The target is copper resistance protein CopC from Methylophilus methylotrophus.

Target sequence: MVRLWWCMCLIGLSLFSSVAECHTRLISSNPARDQVLGNSPGHLTLTFSAPVESEFSRIELVKEKDQAWQVLKVRVEGKTLHGDLPKLLPGTYVVRWRVLARDGHAQRGQFRFELR

Starting nanobody (VHH), numbered sequentially rather than by an antibody scheme: QVQLQESGGGVVGPGGSLRLACAFSGRDIITYLIAWFRQTPGEERDFVAAISSSGSFISYGDFVEGRFTITRDNAKNTVNLQMNFLKPEDTADYYCAALSRSSMSPGYDYWGQGTQVTVSS

Predicted structure:
């Protein structure tokens, strides 16, 4: 974090010198964080700030208050990790993820969405 | 029970070469991705190179610029980093790290103790 800020500040005034991004981060998801849906989504997409590696990247899903996380089948397309979703019943779902970016950095995070 | 031990560090002049080794024990290396990182005092670790369990994924940090080669020998439970054309800015502690496919932990699951590489004129 501190290193990323310093890298951006110091290099931002020079030409397009490559600024090594110190952390891979989630840019967007579908379903989005805290989105409320009316229909069961068929798939999940996570878009990252850098290309990700498929073999060592993972998505897990749980319906809130359930105890068993479900591992999703995943595939990668550049910066996007795709996960196949089962047919969901109404409820609040927690998605947690871990990615390995092609720049060697591993990161994890989570978010929620709701199906009504 | 997984342990990683680095070796092969040392002092060389600019343009020199070193070969680092990462010895993996406690489990079979074949199910892990192995990576090398480096760190100078007061800075965060920089990514150097990574190689997947099958060897089908290999990646290098931008600063490597074709000078380093990562290889793995699953039968010997080792990963090597051949470093050529070393520059003073390559001076750092070099660490190997292992990543499991099933872990949901942030970052890499296991780290070695490090081996120092010093490039001085």
């Amino acid at each position: 974090m501190v290193r990323l800020w310093w890298c951006m500040c110091l290099i931002g005034l020079s030409l397009f010198s490559s600024v090594a991004e110190c952390h891979t981060r989630l840019i967007s998801s579908n379903p989005a964080r805290d989105q409320v849906l009316g229909n069961s989504p068929g798939h999940l997409t996570l878009t990252f700030s850098a290309p990700v590696e498929s073999e060592f990247s993972r998505i897990e899903l749980v319906k809130e208050k359930d105890q068993a996380w479900q591992v999703l089948k995943v595939r990668v397309e550049g910066k996007t990790l795709h996960g196949d979703l089962p047919k969901l019943l109404p409820g609040t779902y927690v998605v947690r993820w871990r990615v390995l970016a092609r720049d060697g950095h591993a990161q994890r995070g989570q978010f929620r969405f709701e199906l009504r | 029970q997984v342990q990683l031990q680095e070796s092969g560090g040392g002092v060389v002049g600019p343009g020199g070469s070193l070969r680092l080794a990462c010895a993996f024990s406690g489990r079979d290396i074949i199910t892990y991705l192995i990576a090398w990182f480096r760190q100078t005092p007061g800075e965060e670790r920089d990514f150097v190179a990574a190689i997947s369990s099958s060897g089908s994924f290999i990646s290098y940090g931008d600063f490597v610029e074709g000078r380093f080669t990562i290889t793995r020998d699953n039968a010997k439970n080792t990963v090597n980093l051949q470093m050529n054309f070393l520059k003073p800015e390559d001076t750092a502690d070099y660490y190997c790290a292992a990543l499991s496919r099933s872990s949901m932990s942030p970052g890499y699951d296991y780290w070695g103790q490090g081996t120092q590489v010093t490039v001085s004129s």

All structures and effects on binding described here are computed predictions, not measurements.

## Candidate 1: S52N

In comparison to the starting design, the binder carrying S52N shows a predicted gain in affinity. In CDR2, S52 only grazes target E55 and F56. Asparagine rests against both and hydrogen-bonds to target E53, so its longer amide side chain seems suited to this acidic loop. Nearby, binder S53 gains contact with target F56, and binder S54 hydrogen-bonds to target E55. This candidate becomes the reference, the design on which further edits are made.

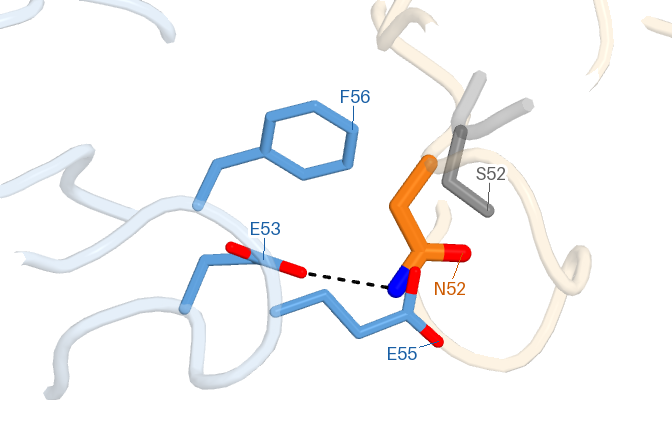
S52N with target E53, E55 and F56, showing the old side chain in gray, the new one in orange and target residues in blue. Only one of the repeated predictions is pictured each time, with dashes for its possible hydrogen bonds; the discussion ignores those that don't recur across predictions.

## Candidate 2: Y108T

With the reference as the baseline, Y108T sharply lowers predicted affinity. Y108 in CDR3 hydrogen-bonds to the backbone of target G104, whereas the variant cannot be placed reliably on the target. Threonine also has a hydroxyl, but probably lacks the reach and bulk needed here. The edit is dropped.

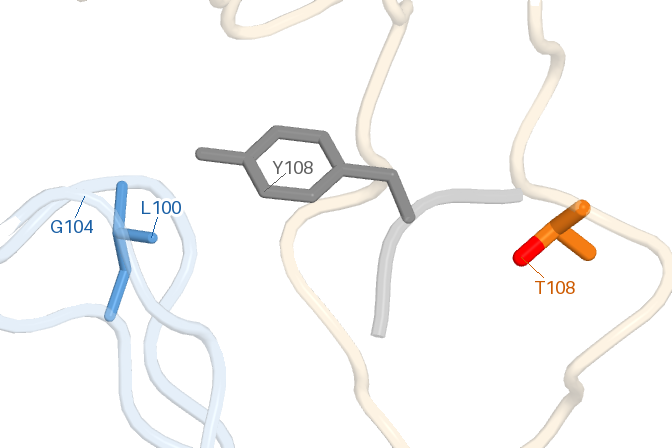
Y108T laid onto the earlier design's pose, with target L100 and G104.

## Candidate 3: I29S

I29S moves predicted binding up against the reference. Neither isoleucine nor serine at this CDR1 position makes lasting contact with the target. Elsewhere, binder L99 gains contact with target A106, while N52 and S53 lose their hydrogen bonds to target E53 and E55, respectively. These mixed shifts do not explain the gain, which may be indirect. I29S joins S52N in the reference.

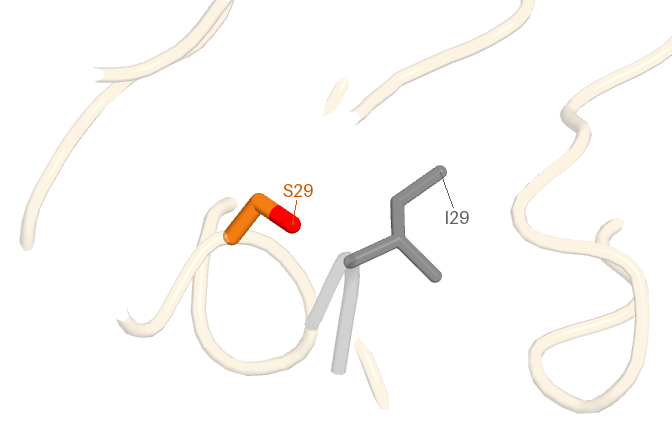
I29S, with the old binder laid onto the new pose and no target residue close enough to draw.

## Candidate 4: L33F, R101F and S103D

Compared with the reference, the binder carrying L33F, R101F and S103D shows a large predicted loss of affinity. In the reference, L33 in CDR1 and R101 in CDR3 both lie against target F56, and R101 forms a salt bridge with target E55. The backbones of R101 and S103 hydrogen-bond to target R98. The variant has no dependable pose. Added bulk and altered charge could both matter, but this candidate cannot separate them, and all three edits are discarded.

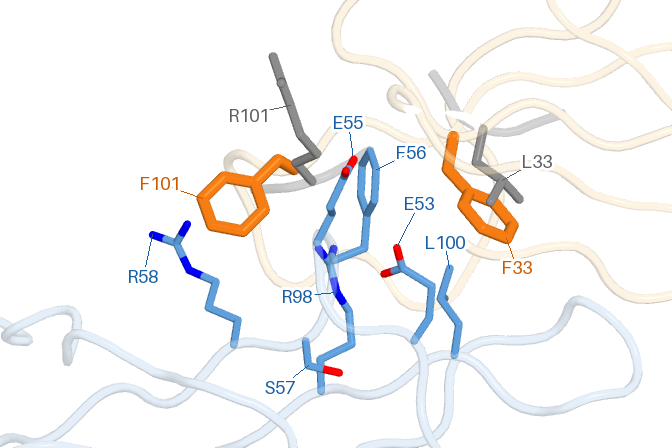
R101F and L33F with target E53, E55, F56, S57, R58, R98 and L100.

## Candidate 5: T31V, R101E and P106F

Together, T31V, R101E and P106F steeply reduce predicted affinity from the reference level, leaving no trustworthy pose. Before the edits, T31 in CDR1 brushes target F56, R101 pairs with target E55, and P106 in CDR3 leans on target R108. Glutamate at 101 would put like charges face to face, a plausible cause, though the other edits may contribute. The reference stands.

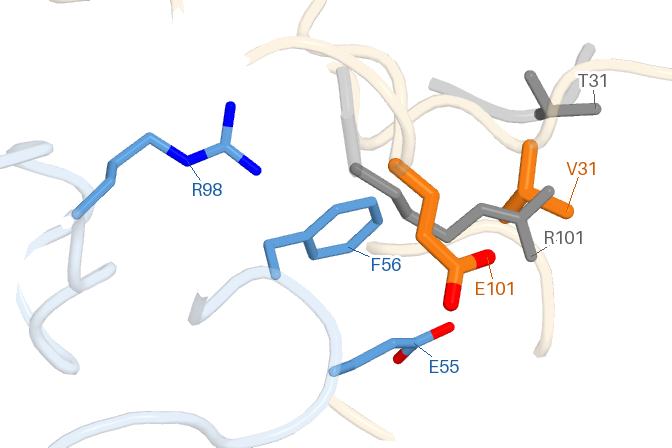
R101E and T31V with target E55, F56 and R98.

## Candidate 6: Y32T, S105N and Y108I

With Y32T, S105N and Y108I, predicted binding falls far below the reference. Binder Y32 only skims target F56, as S105 does target R98 and R108. Binder Y108 is more engaged, bonding to the backbone of target G104 and touching A106. The variant's placement is too uncertain to assign contacts. Isoleucine cannot supply a side-chain hydrogen bond, and the result echoes Y108T, but it belongs to all three edits. None is kept.

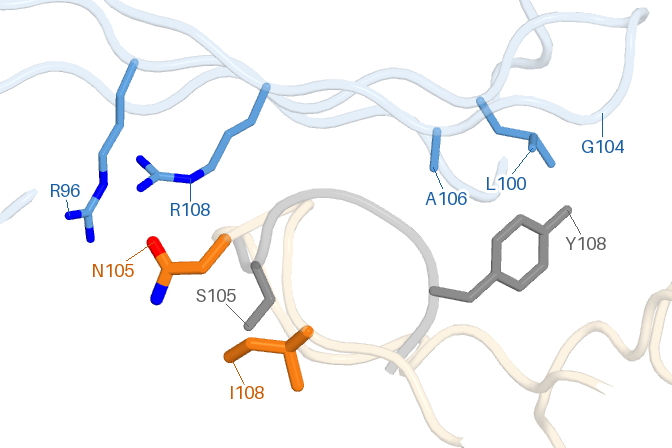
Y108I and S105N laid onto the earlier design's pose, with target R96, L100, G104, A106 and R108.

## Candidate 7: G107W

Relative to the reference, the binder carrying G107W shows essentially no change in predicted affinity. G107 in CDR3 sits at the fringe of target R98 and A106, and tryptophan finds no stable partner. Binder S59 and S105 each pick up a contact, while L99 and M104 each give one up. The large ring appears tolerated without adding anything, and glycine stays.

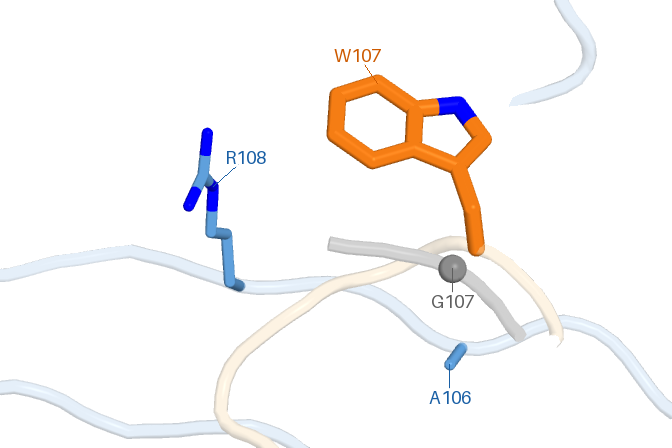
G107W with target A106 and R108.

## Candidate 8: S102D

S102D keeps predicted affinity near the reference baseline. Serine at this CDR3 position makes only glancing contact with target R58 and R98, while aspartate forms a salt bridge with R58. An exposed charge pair may barely repay the cost of displacing the water around it. The edit is not carried forward.

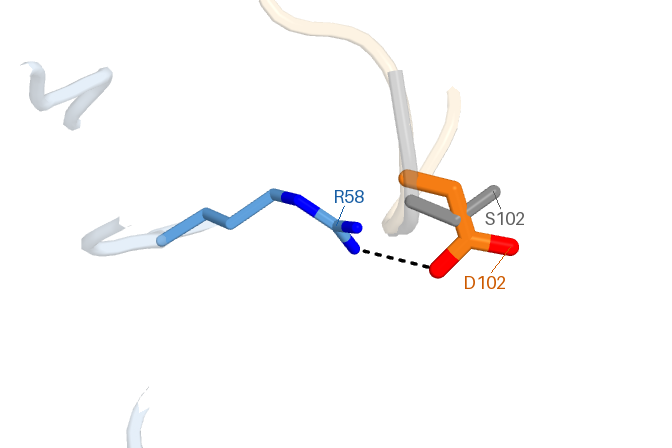
S102D with target R58.

## Candidate 9: T31S

T31S leaves predicted binding flat against the reference. Both side chains just brush target F56, suggesting that threonine's extra methyl group does little, although binder L99 loses contact with target A106. The reference is unchanged.

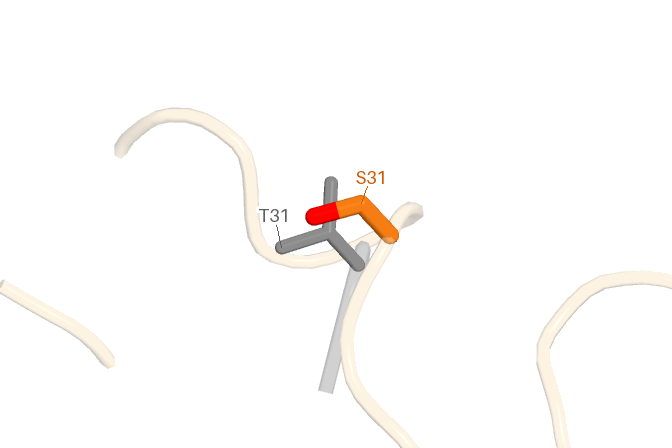
T31S, with no target residue close enough to draw.

## Candidate 10: T31S, S100N and P106E

In comparison to the reference, the binder carrying T31S, S100N and P106E gains predicted affinity. S31 remains peripheral, and N100 in CDR3 preserves serine's backbone hydrogen bond to target R98. Where P106 only rested on target R108, E106 lies along Q107 and R108 and hydrogen-bonds to the R108 backbone. Binder G107 also gains a backbone-to-backbone hydrogen bond with target A106.

Replacing the rigid proline may let CDR3 settle along this target strand. T31S alone is neutral, which points toward the CDR3 edits, but neither is tested separately. All three enter the reference.

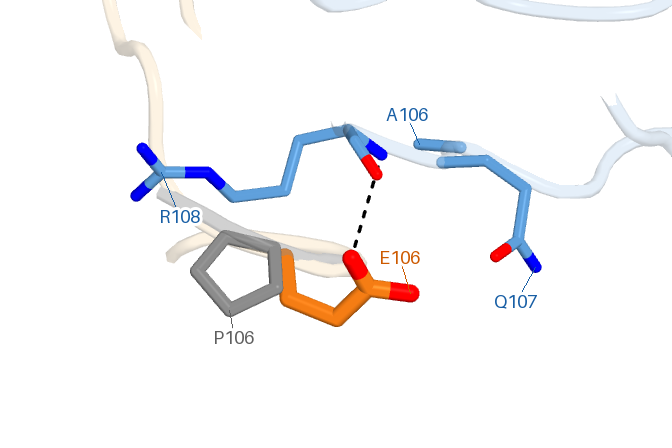
P106E with target A106, Q107 and R108.

## Candidate 11: F57Y, E106Y and D109S

With the new reference as the baseline, F57Y, E106Y and D109S greatly lower predicted affinity. In CDR2, Y57 keeps phenylalanine's contact with target E53 but trades R102 for L100. Y106 still touches target R108, without glutamate's hydrogen bond or its contact with Q107. Position 109 has no regular partner either way. Binder L33 and L99 also lose contacts, suggesting a broader loosening that cannot be pinned on one edit. The set is dropped.

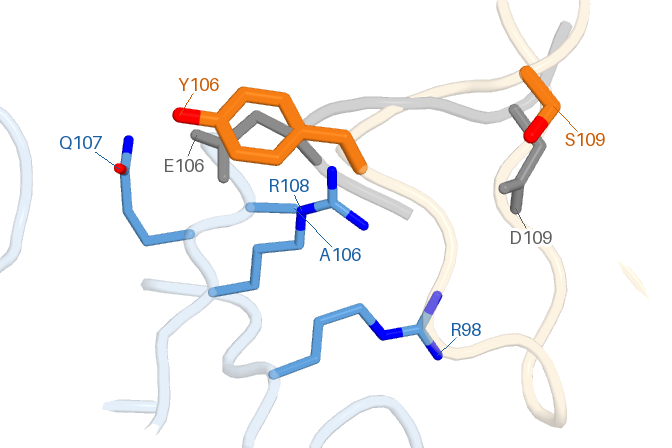
E106Y and D109S with target R98, A106, Q107 and R108.

## Candidate 12: L99W

L99W sends predicted binding well below the reference. L99 in CDR3 nestles among target F56, R98, L100 and A106, and tryptophan keeps all but F56. Binder N100, E106 and G107 lose their hydrogen bonds to the target, even as E106 gains a salt bridge with target R108. The larger ring probably pushes the loop out of alignment, so leucine stays.

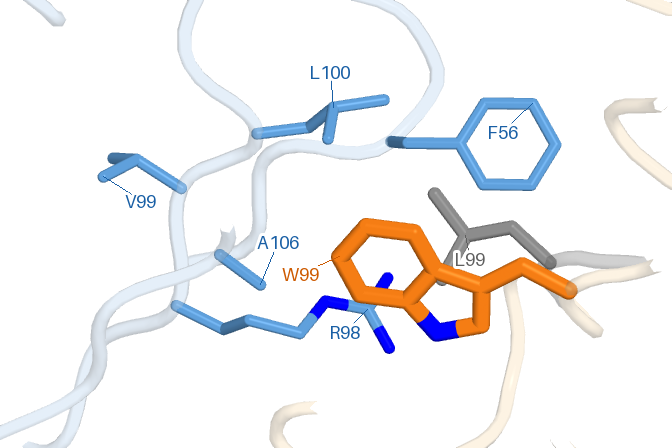
L99W with target F56, R98, V99, L100 and A106.

## Candidate 13: M104T

Against the reference, the binder carrying M104T shows a large drop in predicted affinity. M104 in CDR3 spreads across target R58, E60, R96, W97 and R98. Threonine retains only the backbone hydrogen bond to target R108, and binder L99 and E106 lose contacts too. Methionine's long, flexible side chain seems to fill a strand surface that a short, branched one cannot cover. It is retained.

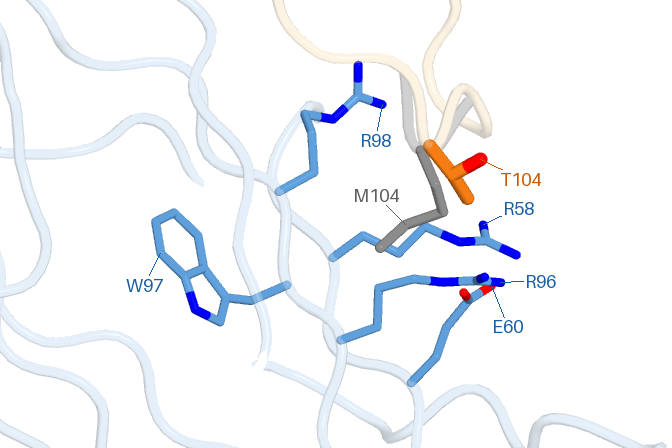
M104T with target R58, E60, R96, W97 and R98.

## Candidate 14: R101F

On its own, R101F lowers predicted affinity far beneath the reference baseline. Phenylalanine lies against target E55 and F56, and its backbone hydrogen-bonds to target R98, but arginine's salt bridge with E55 is gone. Binder L99 and E106 also lose contacts. Nonpolar contact apparently cannot replace the charge pair, and the edit is rejected.

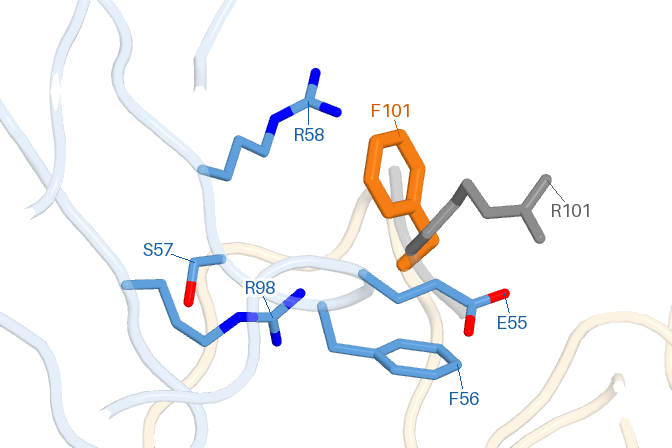
R101F with target E55, F56, S57, R58 and R98.

## Candidate 15: R101L

R101L takes predicted binding steeply down from the reference, with no reliable pose. Leucine might mimic the hydrocarbon stretch of arginine beside target F56, but offers no charge to E55. Every variant lacking R101 fares much worse, which suggests that its combination of reach and positive charge matters. Arginine stays.

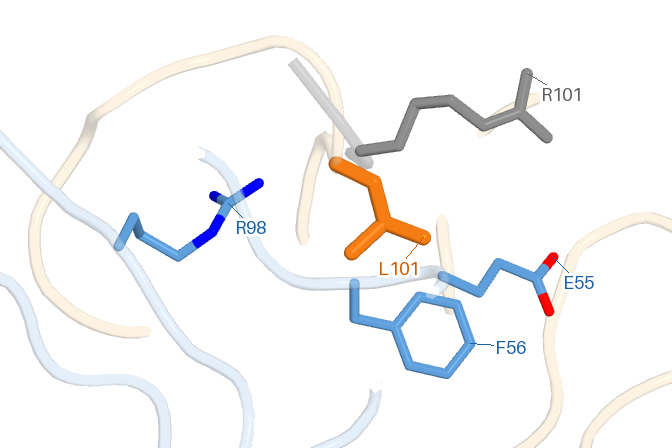
R101L with target E55, F56 and R98.

## Candidate 16: D109E

Compared with the reference, the binder carrying D109E shows a predicted loss of affinity. Neither residue at this CDR3 position holds a contact with the target. Yet binder L33 loses target L100, F57 shifts from target R102 to L100, and E106 loses its hydrogen bond to target R108. The longer side chain may disturb the loop, though the contacts leave the cause open. The edit is not kept.

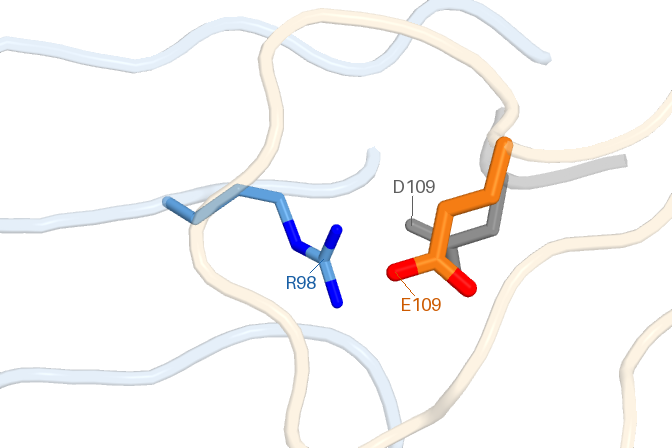
D109E with target R98.

## The final design

Candidate 10 is the best overall, carrying I29S, T31S, S52N, S100N and P106E. Its predicted binding is far better than that of the start, and its modelled interface is moderately confident.

Final sequence: QVQLQESGGGVVGPGGSLRLACAFSGRDSISYLIAWFRQTPGEERDFVAAINSSGSFISYGDFVEGRFTITRDNAKNTVNLQMNFLKPEDTADYYCAALNRSSMSEGYDYWGQGTQVTVSS

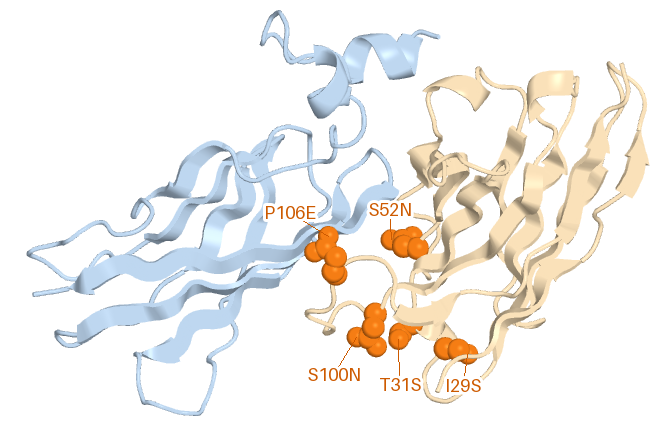
The whole final complex, with the target in pale blue, the binder in pale orange and side chains that differ from the start as orange spheres.

## What CopC wants from a binder

The predictions favor a CDR3 fitted closely to the target's strands. That means a medium-sized hydrophobic leucine at binder position 99, arginine at 101 for target E55 and F56, a long methionine at 104, and tyrosine at 108 to reach the backbone of target G104. Backbone hydrogen bonds to target R98, A106 and R108 accompany this fit. Glutamate at 106 is favored in combination with N100 and S31.

Outside CDR3, the predictions favor asparagine at 52, which in the final model hydrogen-bonds to target E55, and serine at 29, away from the contact surface. Binder L33, F47, F57 and S59 provide further contacts, and framework D46 pairs with target R3, though none of these is tested alone.

The predictions argue against enlarging 99, shortening 104 or 108, removing the positive charge at 101, or lengthening D109. Extra bulk at 107 and a new salt bridge at 102 bring no predicted benefit.